Target, an Rrf2 family transcriptional regulator from a Spirochaetaceae bacterium: MFSVSAKGVYGLTAMVELAHRWQQGSTQIKAIAKPHSIPQHYLEQILVTLKKAGLVESFRGAHGGYALAKNPSQISVLEILQNLEGKLEVTPDTACADTLSFFWDDMSAMLHEKLEMSLDHMALEQARHGQQLTYSI

Starting design, an 82-residue minibinder: HPKSFVEQAIDLYERAKSPEAYELIFQAANYVRQIEQAGLSREVREALERIMSELYRASKEENPARLEAVARQLKELARRVQ

In silico complex, binder last:
């Protein structure tokens, strides 16, 4: 069943921050956690999961931190959320859902299409949105 | 209100057609974002305005060499304001 937890929100937020720093070197965990008020120990666990999924790389030492493992244009929001939340389904498995499958299949397709947004587009949309919030205060 | 420099760079990214131009304009937009977040003194604003003019022209041409040169100028400006 589709459900986005704090883990999914924090993980997507971290991936967007790494996209903004694509090819600019590694990013220390504090640089992600502090601006977004993410508990650092929790972010560490999230980044381990994302590293195991091949979405981020880690680096050791005083210059250590994290970076995206590949071009953010080739990473989808759906891919990130699936690795953090597991299978994303509109409905739980029930026998009666089959009688309205045309409707539930359409909902699932719409959800997956929306989530196929690439990480680079998501990062730029966040930057655009942040400018609007700054001016509206 | 007038578009910020980062919004202008995003508009150029959204109009790009070639994969190489997409990537270079994305990099440029990220540096522009960093420069604006650091705060725009008069000197920095004037420098950014000049670089944004070249970003616009290089983006229209989708010229990789000019886009790379713009990204380097933005990287240097971003370094100076940090």
């Amino acid at each position: 069943m589709f459900s986005v937890s704090a883990k999914g929100v924090y993980g997507l937020t971290a991936m967007v921050e790494l996209a903004h720093r694509w090819q600019q070197g590694s990013t220390q965990i504090k640089a992600i956690a502090k601006p977004h008020s993410i508990p650092q120990h929790y972010l560490e666990q999230i980044l381990v999961t994302l590293k195991k999924a091949g979405l981020v790389e880690s680096f050791r030492g005083a210059h250590g931190g994290y970076a995206l493992a590949k071009n953010p244009s080739q990473i989808s929001v759906l891919e990130i959320l699936q690795n953090l939340e597991g299978k994303l389904e509109v409905t739980p498995d029930t026998a009666c859902a089959d009688t309205l499958s045309f409707f539930w299949d359409d909902m699932s397709a719409m959800l997956h299409e929306k989530l196929e947004m690439s990480l680079d587009h998501m990062a730029l949309e966040q930057a655009r949105h942040g400018q609007q919030l700054t001016y509206s205060i | 209100h007038p578009k910020s420099f980062v919004e202008q760079a995003i508009d150029l990214y959204e109009r790009a057609k070639s994969p190489e131009a997409y990537e270079l304009i994305f990099q440029a937009a990220n540096y522009v974002r960093q420069i604006e977040q650091a705060g725009l003194s008069r000197e920095v604003r004037e420098a950014l305005e000049r670089i944004m003019s070249e970003l616009y022209r290089a983006s229209k041409e989708e010229n990789p060499a000019r886009l790379e040169a713009v990204a380097r100028q933005l990287k240097e400006l971003a370094r100076r304001v940090q």

The site on the target comprises a helical stretch around His20, the loop from Trp22 to Gln24, another loop bearing Asn71 and Pro72, and a helical face from Asp120 to Tyr135. The binder meets it mainly with helices 1 and 2. All structures and outcomes here are computed, not measured. Each candidate makes one substitution in the working design, the best binder so far, and is compared with it.

## Q27I

In binder helix 2, Gln27 hydrogen-bonds to target Gln23. What does isoleucine do here?

Prediction: Q27I is expected to enhance affinity and joins the working design. Ile27 packs against target Trp22 and Gln23, and binder Phe26 gains contact with target Ala123. The added nonpolar packing probably outweighs losing the hydrogen bond and a salt bridge from binder Arg33 to target Glu17.

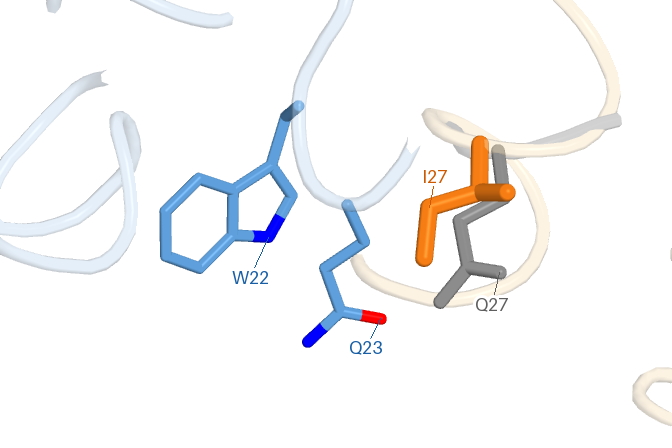
Q27I beside target Trp22 and Gln23, with the old side chain gray, the new one orange and target residues blue. Here and below, any dashes link polar atoms that lie close in one sampled model; a bond that most other predictions lack is treated as absent in the text.

## I10R

Ile10, in binder helix 1, rests on target Leu124, Ala127 and Arg128. How does arginine compare?

Prediction: Binding is much weaker, and no reliable bound arrangement emerges. A positive charge probably sits poorly on this largely nonpolar patch beside target Arg128. Ile10 stays.

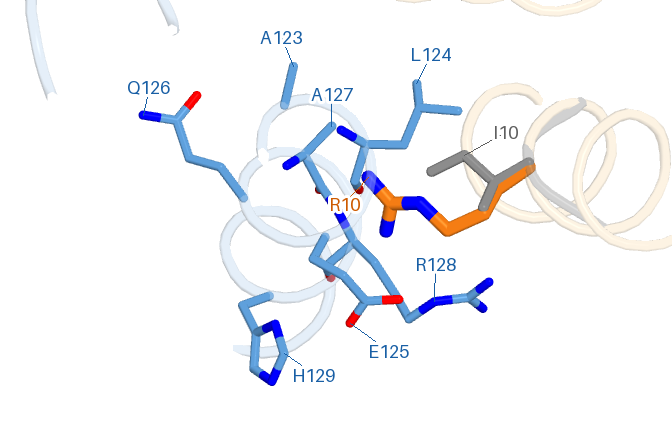
I10R overlaid on the earlier design's pose, with target Leu124, Ala127 and Arg128.

## F26L

Phe26, in binder helix 2, nestles among target Ala19, Pro72, Asp120, Ala123 and Leu124. What happens with leucine?

Prediction: Computed binding drops sharply, and the binder's placement becomes uncertain. Leucine is hydrophobic too, but likely cannot fill the space as the flat ring does. Phe26 is kept.

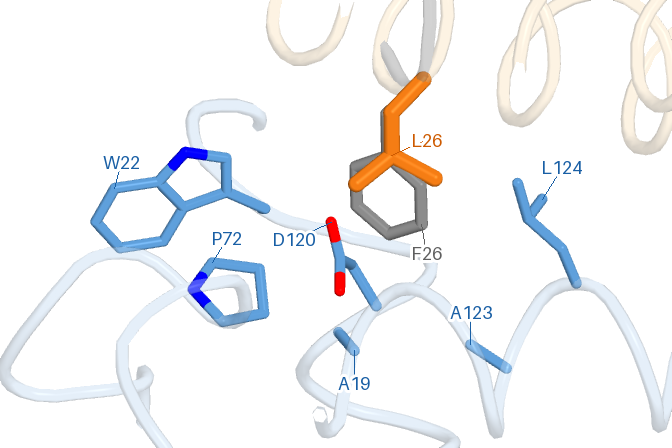
F26L superimposed on the earlier design's pose, among target Ala19, Trp22, Pro72, Asp120, Ala123 and Leu124.

## E7H

Glu7, in binder helix 1, lies against target Gln131. What is the effect of histidine?

Prediction: E7H is expected to reduce affinity and is set aside. His7 touches target Arg128 as well as Gln131, but giving up a negative charge near that arginine may cost more than the contact returns.

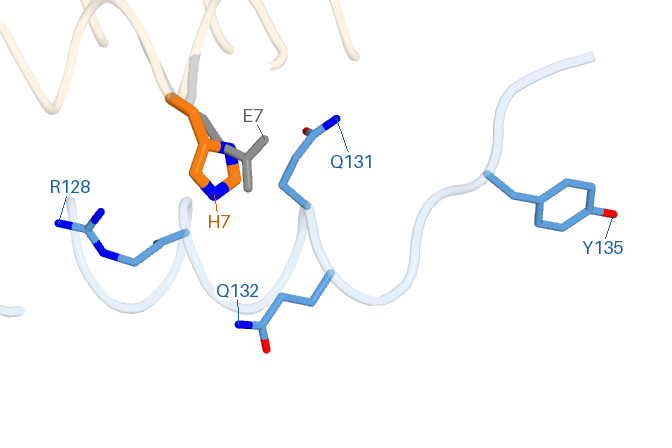
E7H near target Arg128, Gln131, Gln132 and Tyr135.

## E68R

Glu68, in binder helix 4, has no lasting contact with the target. What follows from reversing its charge?

Prediction: The candidate binds more tightly in the model and becomes the working design. Arg68 makes no consistent target contact either, so the contacts leave the gain unexplained.

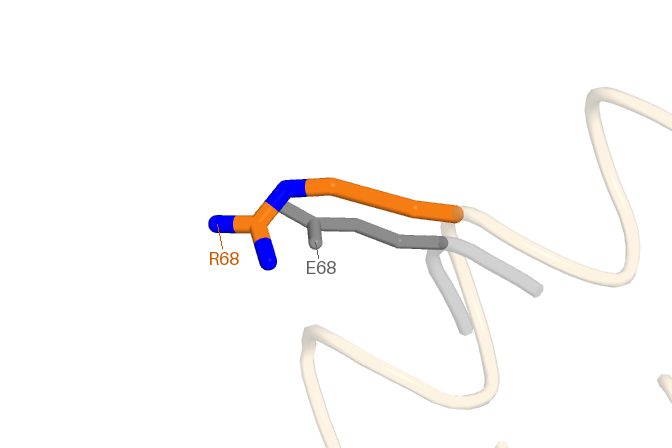
E68R, with no target residue near enough to draw.

## F26W

Binder Phe26 now touches target Trp22 along with Ala19, Pro72, Asp120, Ala123 and Leu124. How does tryptophan fare?

Prediction: F26W is strongly deleterious, yielding no dependable model of the complex. Together with the leucine result, this suggests a pocket selective for size and shape. Phe26 remains.

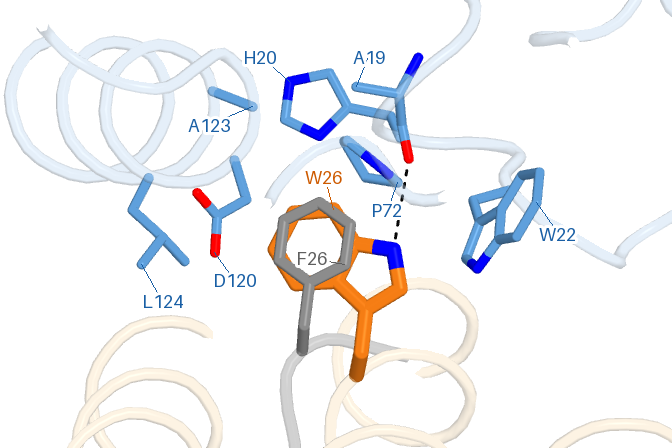
F26W amid target Ala19, His20, Trp22, Pro72, Asp120, Ala123 and Leu124.

## S4T

Ser4, in the binder's opening loop, touches and hydrogen-bonds to target Gln131. What does threonine change?

Prediction: The substitution is neutral, so Ser4 stays. Thr4 preserves the hydrogen bond and also reaches target Tyr135, but this peripheral contact appears to add little.

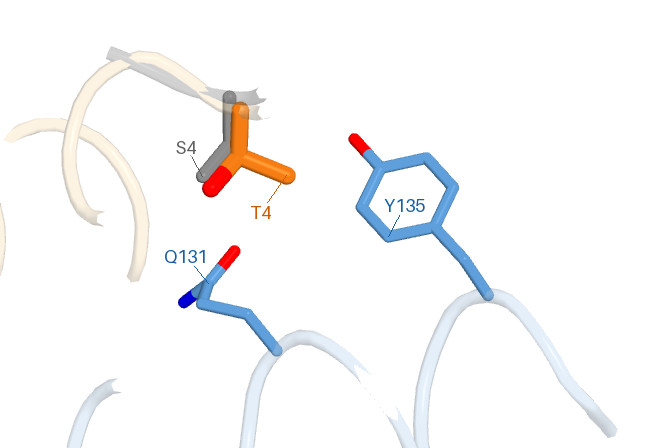
S4T next to target Gln131 and Tyr135.

## Y31W

Tyr31, in binder helix 2, leans on target Gln24. What happens with tryptophan?

Prediction: Computed binding falls steeply, and Tyr31 is retained. Trp31 still lies against target Gln24, so the contacts do not account for the loss. The bulkier ring may fit this polar loop poorly.

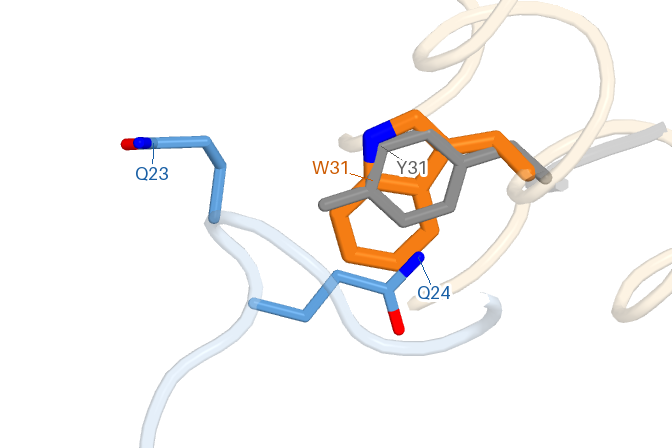
Y31W alongside target Gln23 and Gln24.

## A29F

Ala29, in binder helix 2, only grazes target Leu124. What does phenylalanine do in its place?

Prediction: A29F is expected to enhance affinity greatly and is carried forward. The ring packs against target His20, Leu124 and Ala127, probably filling space that alanine left empty. Binder Gln34 also gains a hydrogen bond to the backbone of target His20, while binder Asp11 loses its salt bridge to target Arg128.

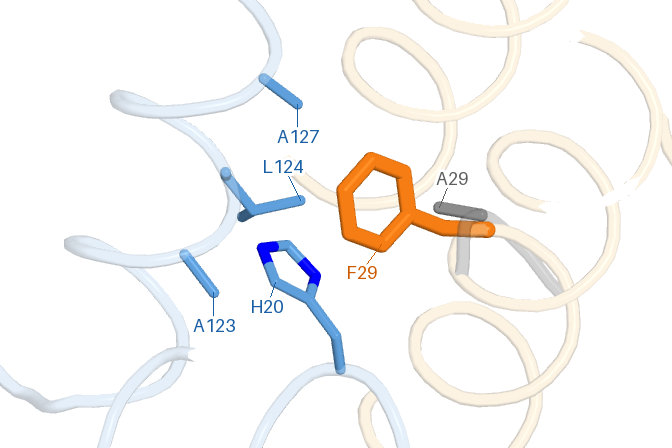
A29F with target His20, Ala123, Leu124 and Ala127.

## Y13W

Tyr13, in binder helix 1, hydrogen-bonds to target Asp120 and packs against Leu124. How does tryptophan compare?

Prediction: Binding is essentially unchanged, and the working design keeps Tyr13. Trp13 gives up the hydrogen bond but touches target His121 as well as Leu124, apparently an even trade.

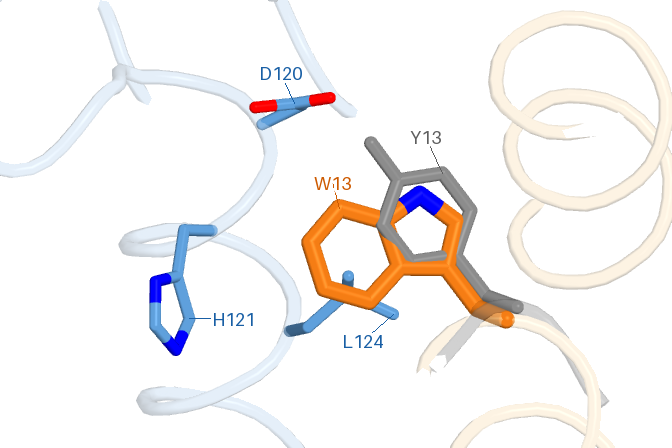
Y13W facing target Asp120, His121 and Leu124.

## Y22R

Tyr22, in binder helix 2, makes no persistent target contact. What is the effect of arginine?

Prediction: Y22R is beneficial and enters the working design. Arg22 has no regular target partner either, though neighboring binder Glu23 now packs against target Asn71. The benefit may be indirect, and its cause is unclear.

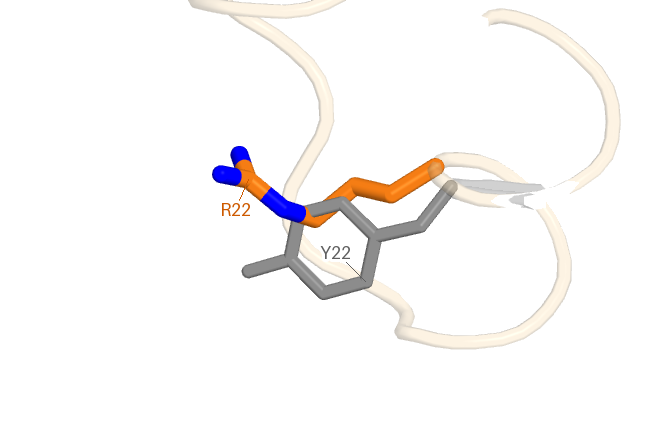
Y22R, with no target residue close enough to appear.

## I27A

Binder Ile27 lies across target Trp22 and Gln23. What happens with alanine?

Prediction: Computed binding goes down, so Ile27 stays. Ala27 no longer reliably reaches the target. Binder Glu23 loses its hydrogen bond to target Trp22 and its packing against Asn71, and binder Phe26 loses contact with target Trp22. Isoleucine's nonpolar bulk seems to hold this region together.

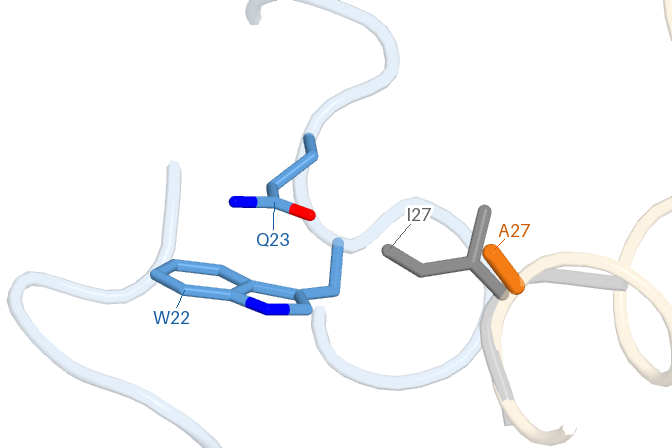
I27A beside target Trp22 and Gln23.

## F29W

Binder Phe29 sits against target His20, Leu124 and Ala127. How does tryptophan fare here?

Prediction: The candidate binds far more weakly in the model and is dropped. Trp29 keeps those partners and adds target Ala123, but binder Ile10 loses contact with target Ala127, and binder Gln34 loses its hydrogen bond to the target His20 backbone. The larger ring probably crowds the interface.

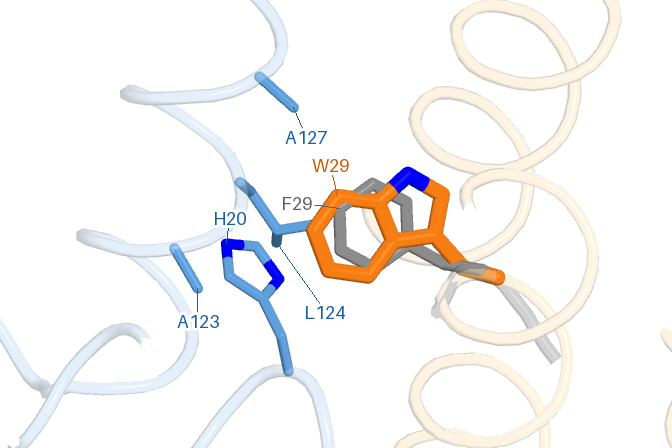
F29W among target His20, Ala123, Leu124 and Ala127.

## N30Q

Asn30, in binder helix 2, hydrogen-bonds to the backbone of target Ala19 and to His20, which it also packs against. What does glutamine change?

Prediction: N30Q is expected to reduce affinity markedly, so Asn30 is kept. Gln30 still touches target His20, but its hydrogen bonds go to the backbone of target Ala19 and Trp22 and to Gln24. Binder Glu23 shifts too, exchanging hydrogen bonds with target Trp22 and Asn71 for one with Gln23. The extra methylene likely upsets a closely spaced polar network.

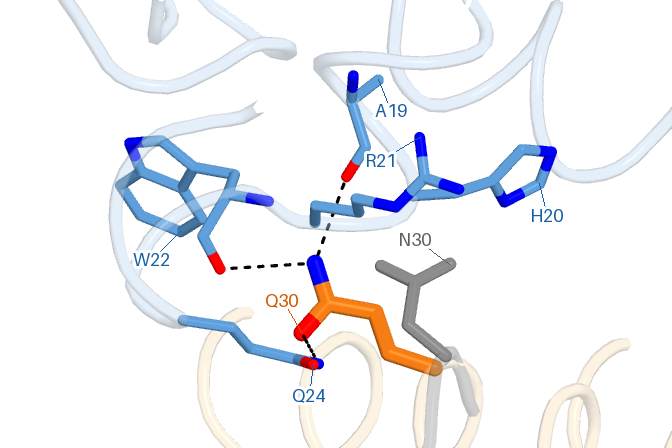
N30Q near target Ala19, His20, Arg21, Trp22 and Gln24.

## F26M

Binder Phe26 occupies the pocket lined by target Ala19, Trp22, Pro72, Asp120, Ala123 and Leu124. What about methionine?

Prediction: Binding is far weaker, and Phe26 stays. Met26 touches only target Asp120, while binder Glu23 lets go of target Asn71 and binder Ile27 of target Trp22. Like leucine and tryptophan, this flexible chain seems unable to reproduce the phenyl ring's fit.

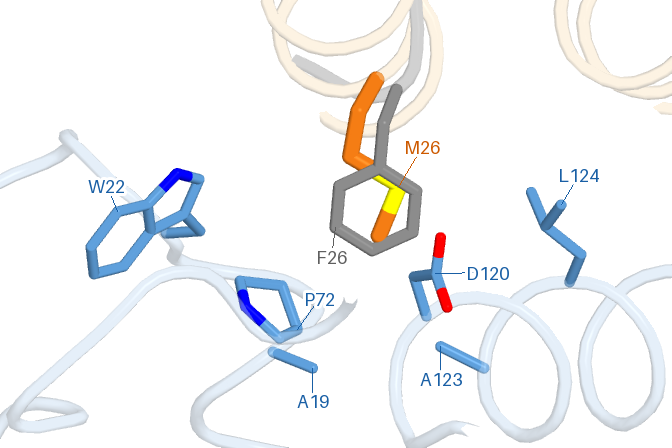
F26M with target Ala19, Trp22, Pro72, Asp120, Ala123 and Leu124.

## I10F

Binder Ile10 now packs against target Ala127 and Arg128. What does phenylalanine do here?

Prediction: I10F is deleterious, though less so than I10R was, and is not adopted. Phe10 contacts target Leu124, Glu125 and Arg128. Binder Glu14 loses its salt bridge to target Arg128, along with an unfavorable approach to Glu125, and binder Gln34 loses its hydrogen bond to the target His20 backbone. A compact nonpolar side chain appears to suit this spot best.

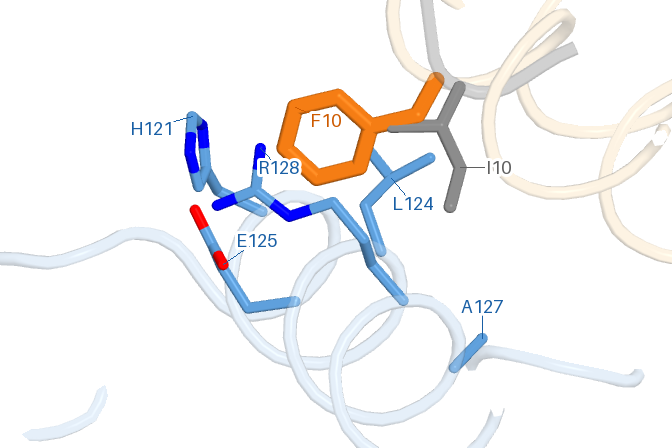
I10F against target His121, Leu124, Glu125, Ala127 and Arg128.

## F29Y

Binder Phe29 contacts target His20, Leu124 and Ala127. What happens when tyrosine adds a hydroxyl?

Prediction: Computed binding goes down sharply, and Phe29 remains. Tyr29 keeps the same partners and even hydrogen-bonds to target His20, so the contacts alone do not explain the loss. As with tryptophan, the space may not accept anything larger or more polar than phenylalanine.

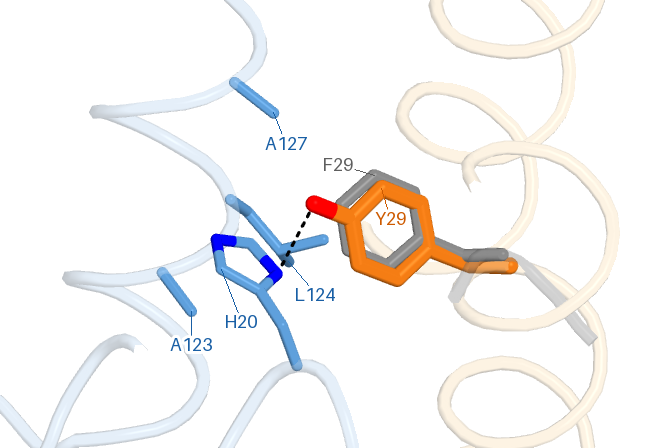
F29Y beside target His20, Ala123, Leu124 and Ala127.

## What the target wants

The best design overall carries Y22R/Q27I/A29F/E68R. It is predicted to bind much more tightly than the starting design, with a confidently modelled interface.

Final design: HPKSFVEQAIDLYERAKSPEARELIFIAFNYVRQIEQAGLSREVREALERIMSELYRASKEENPARLRAVARQLKELARRVQ

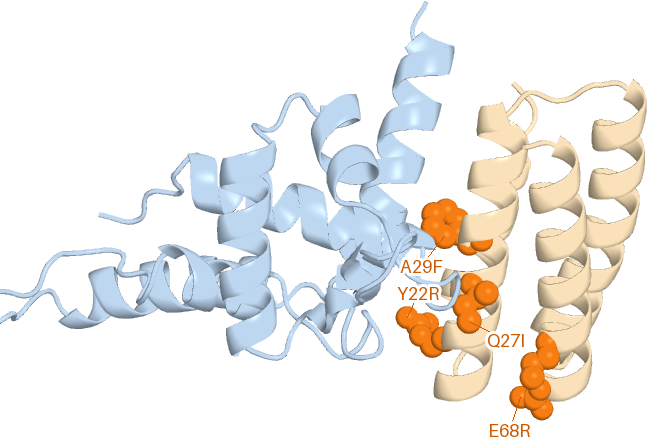
The final complex, with the target pale blue, the binder pale orange and side chains that differ from the start as orange spheres.

The predictions favor a closely fitted hydrophobic core on binder helix 2. Phe26 fills the pocket between target Ala19, Pro72 and Leu124, Phe29 spans target His20, Leu124 and Ala127, and Ile27 covers target Trp22. From helix 1, compact Ile10 adds packing against target Ala127 and Arg128.

Around this core, the models favor short, polar Asn30 at target Ala19 and His20, Tyr31 at target Gln24, and glutamate over histidine at binder position 7. Binder positions 4 and 13 tolerate the conservative substitutions tried. Arginines at binder positions 22 and 68 are predicted to help, without consistently touching the target.

The predictions argue against leucine, methionine or tryptophan at binder position 26, tyrosine or tryptophan at 29, alanine at 27, glutamine at 30, tryptophan at 31, and arginine or phenylalanine at 10. On this surface, a side chain's fit appears to matter more than extra bulk or an extra hydrogen bond.